Designing a minibinder against a Listeria IclR family regulator

The target was an IclR family transcriptional regulator from Listeria, possibly a single domain of it.

Target sequence: MKHIHESIQTIAIEYAEKNKMEYYSLEFISAKPSTFIEGFWDVGFAIKDSEGNELDGPQLLAIDENTSEIKSIEDLIKEKLGD

Starting binder sequence: LLKEKKRIFNALRRGGAAEALEMVEKSKGFSPEEKRRLKAAILRLSSLTVRFFSSDSKEERKEIVREMKEILKKNFPGVDFKKHDEIYERLANL

Structure prediction before any mutation:
Amino acid sequence: MKHIHESIQTIAIEYAEKNKMEYYSLEFISAKPSTFIEGFWDVGFAIKDSEGNELDGPQLLAIDENTSEIKSIEDLIKEKLGD
Amino acid sequence: LLKEKKRIFNALRRGGAAEALEMVEKSKGFSPEEKRRLKAAILRLSSLTVRFFSSDSKEERKEIVREMKEILKKNFPGVDFKKHDEIYERLANL
Repeated sequence: MKHIHESIQTIAIEYAEKNKMEYYSLEFISAKPSTFIEGFWDVGFAIKDSEGNELDGPQLLAIDENTSEIKSIEDLIKEKLGD
Repeated sequence: LLKEKKRIFNALRRGGAAEALEMVEKSKGFSPEEKRRLKAAILRLSSLTVRFFSSDSKEERKEIVREMKEILKKNFPGVDFKKHDEIYERLANL
């Protein structure tokens, strides 16, 4: 659990760094095991503007703990529910 | 403009709220007023998503889905939400 949690945090932080854009950027907030899909983690990010202000709306993604693949929660659930 | 709204919605569907905001910000086709409204809608949808996945209540999740539908219909007219809505409706009943 501890080593997996640290690995998920590292993946999320790297994702945020790689996805910095001209007007908006991401900052890792939290990761917790998904309540809907076993083997996945719900990962939350703060969205910041170019002045560094945190916006009133986080971003949520999922990370597969076995493959380290990042997916939207919607796409992940669509795959599990069969279309 | 419809193609651009579809691309923005597809980014949101993939969980890319920040990417969707970036698309709105860089758009040459939206008025400043529409950009402001779309950015607010994107942020509200993202907050609702976090609340949805944090909720223990089927009733709360169903209320959240209703709010998501209204925001999408108002701000992304002409975009097809059927699959998105079906996924969230199924999840709300779990």

The structures and binding effects described here were model predictions, so experiments might show something different.

1. The first mutant, E25F+S46W, ranked far worse than the starting design and was dropped. Glu25, in the binder's second helix, had hydrogen-bonded to target Tyr24, whereas phenylalanine reached only the neighbouring Tyr23. In the third helix, binder Trp46 spread over target Gly57, Pro58 and Gln59, but that added packing apparently could not make up for the losses.

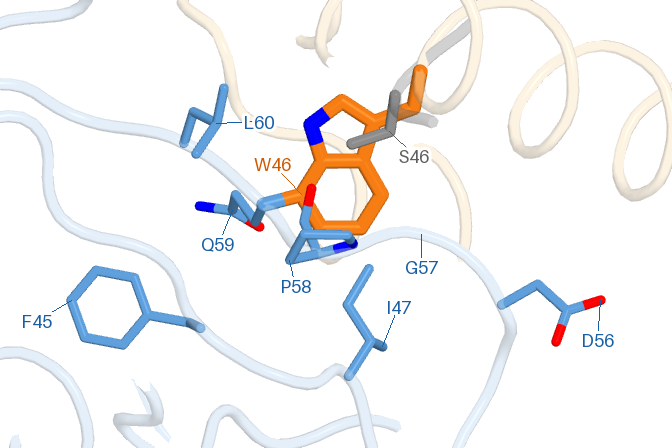
S46W near target Gly57, Pro58 and Gln59, with the old side chain gray, the new one orange and target residues blue. Here and below, any dashes link polar atoms that lie close in one sampled model; the text counts only contacts that most of the models share.

2. With G15N+L94Q, predicted affinity increased, giving a new best design so far. Asn15, in the binder's first helix, kept glycine's backbone hydrogen bond to target Gln59. At the binder's tail, Gln94 gave up leucine's contact with target Phe36, while nearby binder Arg90 gained a salt bridge to target Asp83. That indirect gain may have mattered, since neither new side chain explained the result.

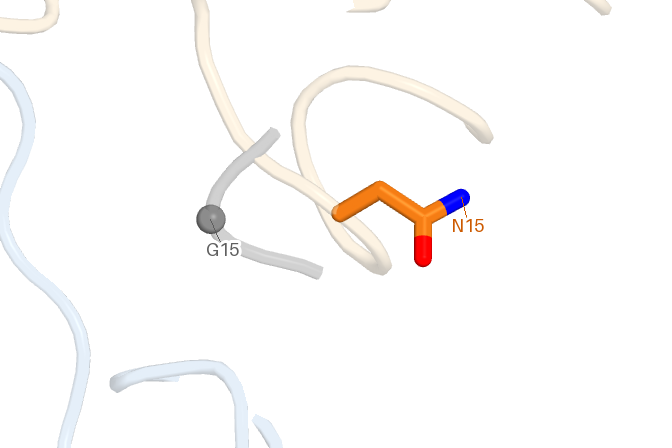
G15N, with the old binder laid onto the new pose and no target residue close enough to draw.

3. K39R+R90D ranked worse and was set aside. Binder position 39 only grazed target Tyr24 with either side chain. In the fifth helix, binder Arg90 had rested against target Leu81, bonded to its backbone and paired with Asp83. The short, negative aspartate kept none of this, making it the likelier cause.

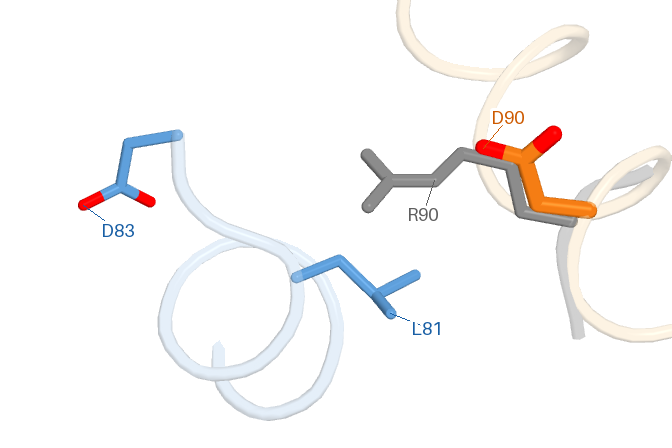
R90D beside target Leu81 and Asp83.

4. Predicted affinity decreased with L21Q+Q94K. Leu21, in the binder's second helix, had nestled against target Tyr24 and Ile47, and glutamine retained only the tyrosine. Binder Lys94 hardly met the target, so the more plausible problem was a polar amide on a hydrophobic patch.

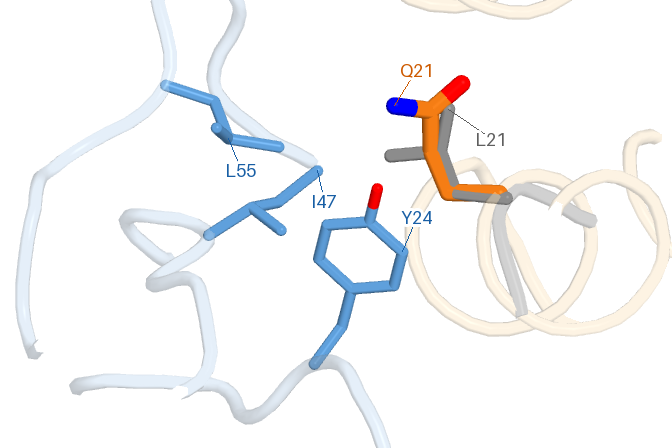
L21Q among target Tyr24, Ile47 and Leu55.

5. The mutant L43S+T49E, with both edits in the third helix, ranked worse. Binder Leu43 had covered Leu55 and Gly57 in a target loop, which the small serine scarcely reached, while position 49 stayed at the fringe. Binder Lys26 and Arg90 also lost their salt bridges, so the cost may have extended beyond local packing.

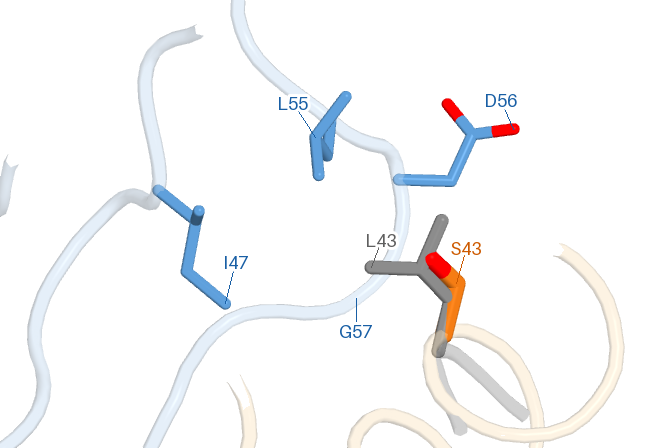
L43S facing target Ile47, Leu55, Asp56 and Gly57.

6. L21F+E22R+R90Q brought a large decrease in predicted affinity. The binder could not be placed reliably, leaving only the old contacts as clues. Its Glu22 had hydrogen-bonded to the target backbone from Glu22 to Tyr24, a role that arginine might fill poorly, but the edits also altered the leucine on target Ile47 and removed the charge paired with target Asp83.

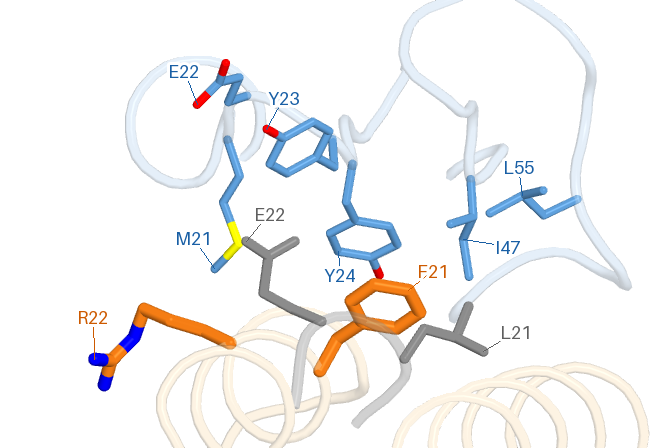
E22R and L21F with target Met21, Glu22, Tyr23, Tyr24 and Ile47.

7. Next came A18F+K26R+R90E, which ranked worse. In the binder's second helix, Phe18 kept alanine's contacts and added target Asn19 and Met21, while Arg26 preserved the salt bridge to target Glu22. Binder Glu90 still lay against target Leu81 but could not pair with Asp83. That loss, or strain from the larger ring, may have outweighed the extra packing.

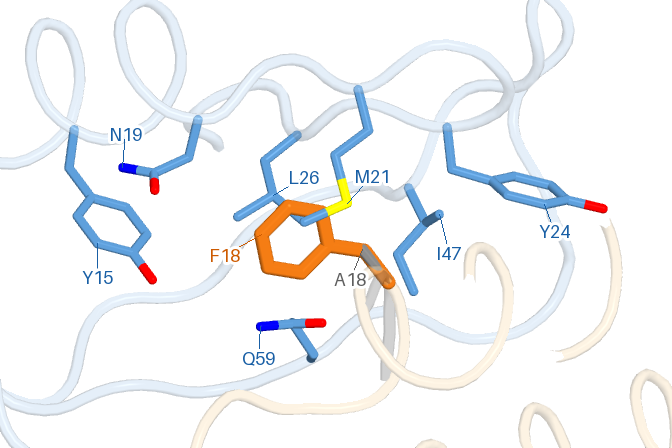
A18F among target Asn19, Met21, Leu26, Ile47 and Gln59.

8. F53L+I87A+Q94H left predicted affinity essentially unchanged and was not carried forward. In the binder's third helix, Leu53 held on to target Phe36 and Ile73 but lost Leu60 and Ile77, and binder Ala87 surrendered most of isoleucine's packing. New contacts may have compensated, including a backbone hydrogen bond from Leu53 to target Thr35 and binder His94 resting on target Lys80.

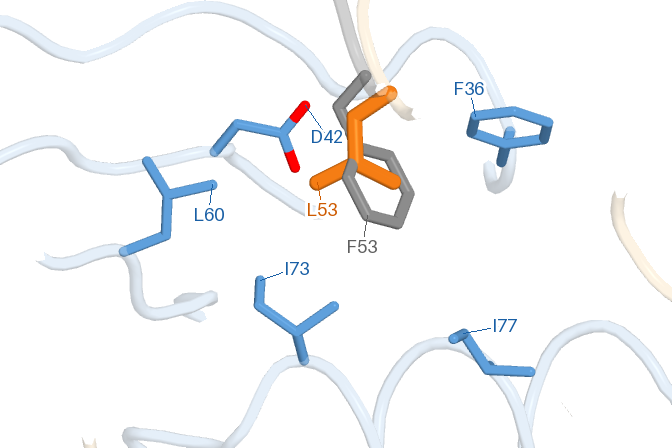
F53L with target Phe36, Leu60, Ile73 and Ile77.

9. The ranking was worse for R13P+G16L+E25Q. Proline removed the salt bridge from binder Arg13 to target Glu74 and may have disturbed the first helix, while Leu16, in a binder loop, only brushed the surface. Binder Gln25 lost the hydrogen bond to target Tyr24 despite being similar in size to glutamate, hinting that the carboxylate mattered.

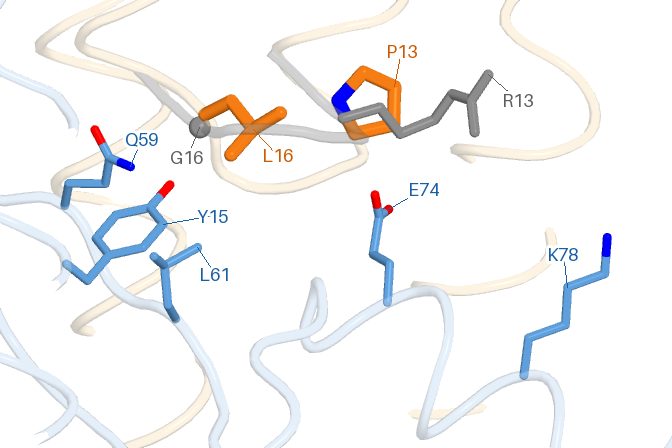
R13P and G16L near target Tyr15, Gln59, Leu61 and Glu74.

10. For A18Y+E19T+E25V, predicted affinity decreased sharply, and no dependable bound structure emerged. All the edits lay in the second helix. Tyrosine may have crowded the spot where binder Ala18 met target Leu26 and Ile47, and valine's side chain could not hydrogen-bond to target Tyr24. Threonine and valine, both beta-branched, may also have weakened the helix.

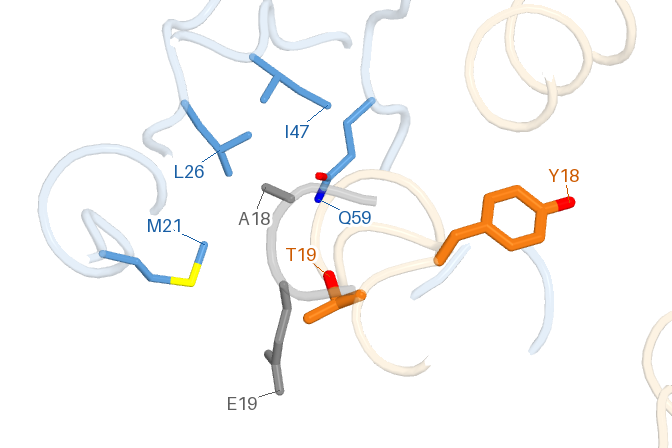
A18Y and E19T, laid onto the earlier design's pose, near target Met21, Leu26, Ile47 and Gln59.

11. R14G+E25F ranked worse than the best design so far. Binder position 14 was marginal to the interface before and after, although glycine could have loosened its helix. As in the first mutant, binder Phe25 touched target Tyr23 but abandoned Tyr24, again suggesting that a ring was a poor substitute for glutamate's hydrogen bond.

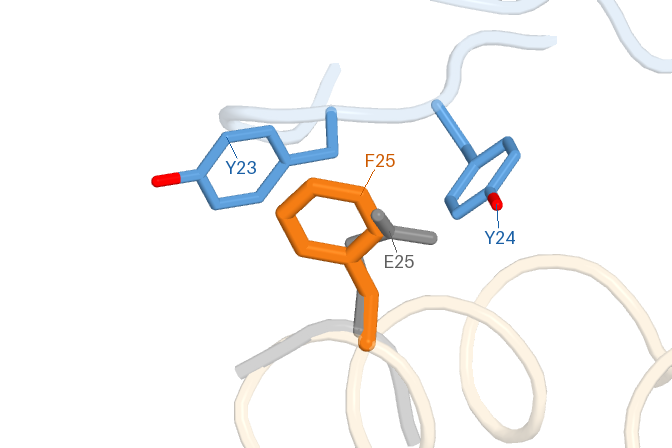
E25F beside target Tyr23 and Tyr24.

12. E22Q+F52R+L91Y decreased predicted affinity. Binder Gln22 relieved the like-charge pairing with target Glu22 but lost the hydrogen bond to that residue's backbone. Binder Tyr91 covered target Phe36 and Ile77 as leucine had, and binder Arg52 made little contact. Glutamate's backbone bonding may therefore have been worth more than the repulsion cost.

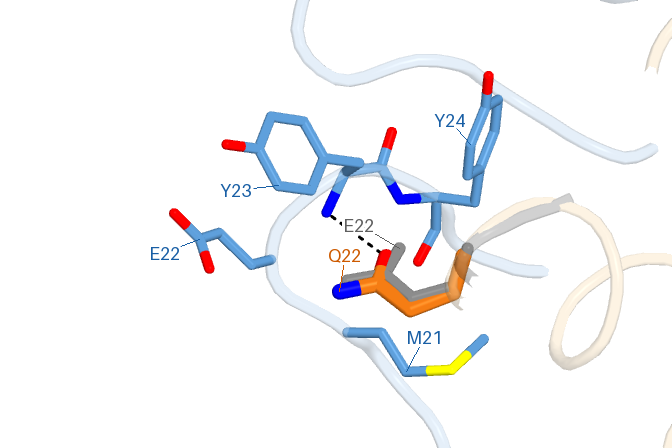
E22Q against target Met21, Glu22, Tyr23 and Tyr24.

13. The mutant L21P+E25Y+L43R ranked far worse, with no trustworthy placement on the target. Proline probably disrupted the binder's second helix where Leu21 had met target Tyr24 and Ile47. The other edits removed the carboxylate bonded to that tyrosine and put a charge where leucine had covered target Leu55, so blame could not be apportioned.

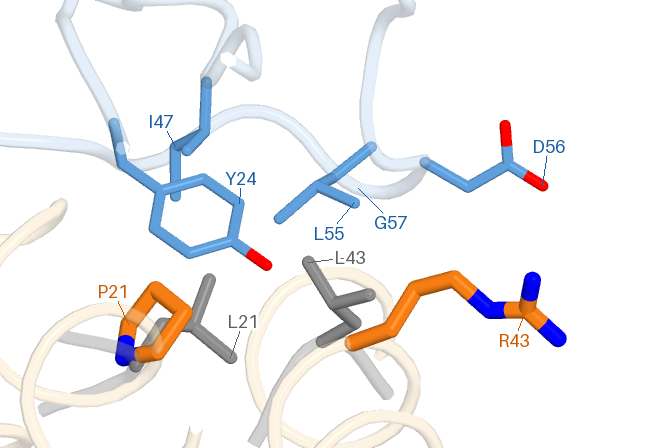
L43R and L21P with target Tyr24, Ile47, Leu55, Asp56 and Gly57.

14. A large decrease in predicted affinity followed L21Y+V50S. Binder Tyr21 kept target Tyr24 but traded Ile47 for Leu55, and binder Leu43 slipped off target Gly57. In the third helix, binder Ser50 still touched target Pro58 and added Leu60. A poorly fitting ring and a hydroxyl on a nonpolar surface were both plausible causes.

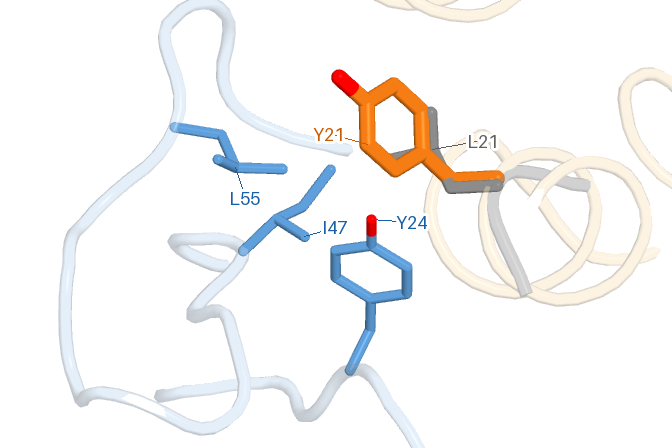
L21Y among target Tyr24, Ile47 and Leu55.

15. R13L+E22F+K83A ranked far worse. Binder Phe22 lay against target Met21 and Tyr23 without any of glutamate's hydrogen bonds to the backbone, and binder Leu13 forfeited the salt bridge to target Glu74. Removing binder Lys83 eased a like-charge encounter with target Lys78, but that relief appeared small beside the lost polar contacts.

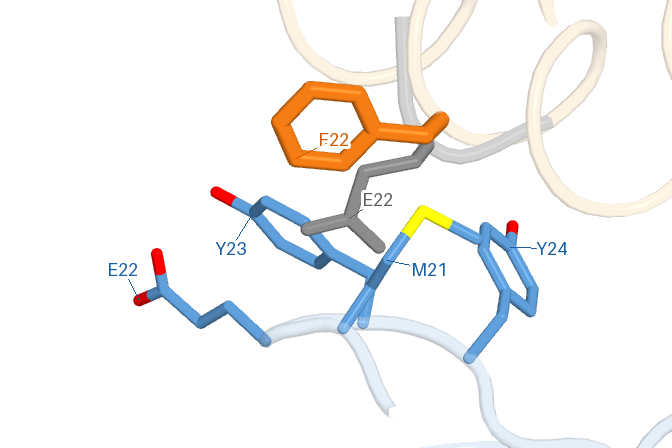
E22F beside target Met21, Glu22, Tyr23 and Tyr24.

16. Predicted affinity decreased steeply for N15T+L21F+F53K, whose bound arrangement remained uncertain. Binder Phe53 had occupied a hydrophobic patch formed by target Phe36, Leu60, Ile73 and Ile77, where burying a lysine would probably be costly. However, L21F had also appeared in the sixth mutant and could have contributed to both results.

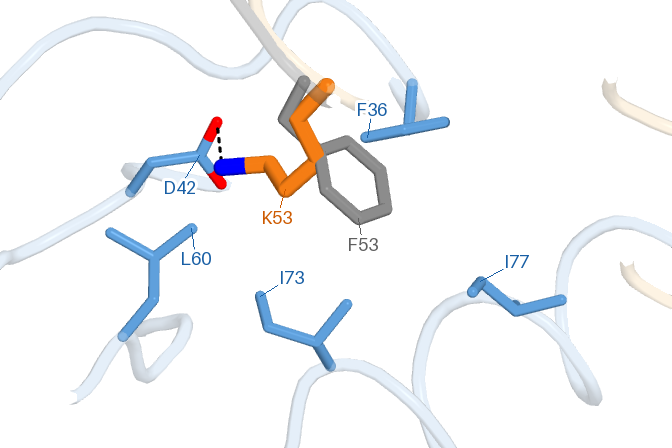
F53K with target Phe36, Asp42, Leu60, Ile73 and Ile77.

17. With E22I+Q94E, the design ranked worse. Binder Ile22 touched target Met21 and Tyr24 but made no hydrogen bonds to the backbone, while position 94 remained peripheral. Binder Ala18 also came away from target Leu26 and Ile47, and binder Asn15 lost its bond to target Gln59, suggesting that glutamate had helped seat this whole stretch.

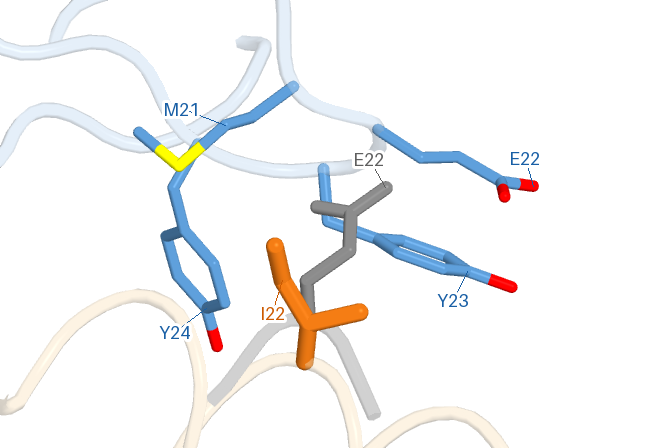
E22I near target Met21, Glu22, Tyr23 and Tyr24.

18. E19K+I87L+Y88R ranked better and became the best design so far. In the binder's fifth helix, Leu87 retained target Ile77 and Lys78 and added Glu74, while Arg88 settled against target Ile77, where tyrosine had only skimmed Ile73. Binder Lys19 stayed at the edge. Closer packing on the target helix may have helped, as may added positive charge facing an acidic target, but no edit was tested alone.

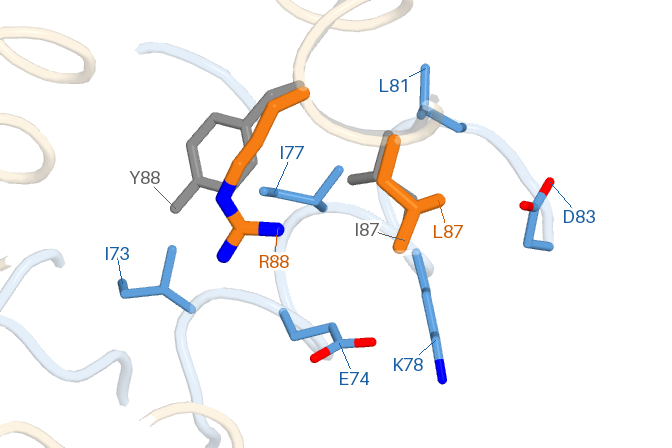
I87L and Y88R along target Ile73, Glu74, Ile77 and Lys78.

19. Made on that design, E22F+F52A+L87Q decreased predicted affinity and was discarded. Binder Phe22 again lacked the hydrogen bonds to the target backbone, and binder position 52 remained marginal. Binder Gln87 left target Glu74, Ile77 and Lys78 for Leu81 and a hydrogen bond to Asp83, an exchange that apparently did not repay the losses.

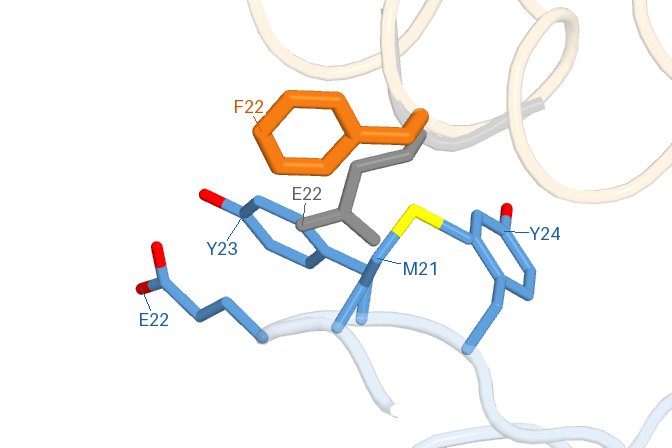
E22F with target Met21, Glu22, Tyr23 and Tyr24.

The best design overall was the eighteenth mutant, which carried G15N+E19K+I87L+Y88R+L94Q relative to the start. It ranked far better than the starting design, and its interface was predicted with confidence.

Final binder sequence: LLKEKKRIFNALRRNGAAKALEMVEKSKGFSPEEKRRLKAAILRLSSLTVRFFSSDSKEERKEIVREMKEILKKNFPGVDFKKHDELRERLANQ

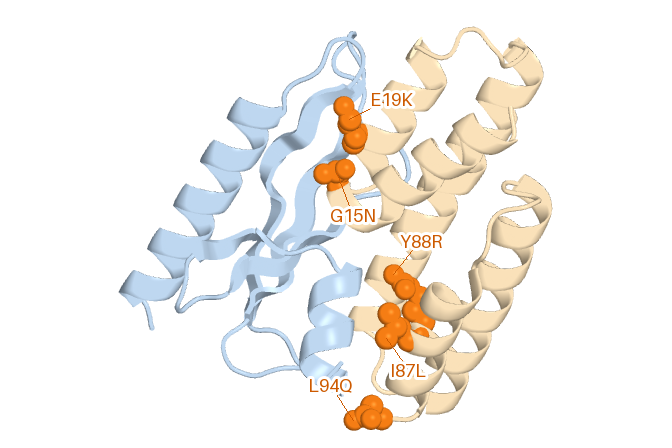
The whole final complex, with the target pale blue, the binder pale orange and side chains that differ from the start as orange spheres.

So what did this target want? Because edits always came in groups, the preferences at single positions remained inferences. On the binder's second helix, the predictions favored a small Ala18 against target Leu26 and Ile47, and an aliphatic Leu21 against target Tyr24 and Ile47. They favored glutamates at binder positions 22 and 25, accepting hydrogen bonds from the target's backbone and its Tyr24 respectively. Every mutant that replaced any of these binder residues ranked worse.

On the third and fifth helices, the predictions favored nonpolar coverage: binder Leu43 and Val50 along the target loop from Leu55 to Pro58, and binder Phe53, Leu87 and Leu91 across the surface around target Phe36 and Ile77, joined by binder Arg88. Leucine at position 53 was tolerated in one combination. Around these patches they favored positive side chains, with binder Arg13 pairing with target Glu74, binder Lys26 with target Glu22, and binder Lys83 and Arg90 with target Asp83.

The predictions argued against proline within the helices, polar or aromatic replacements for binder Leu21, serine in place of the third helix's hydrophobic contacts, and negative charge at binder position 90. They also repeatedly disfavored trading the hydrogen bonds of binder Glu22 and Glu25 for hydrophobic bulk.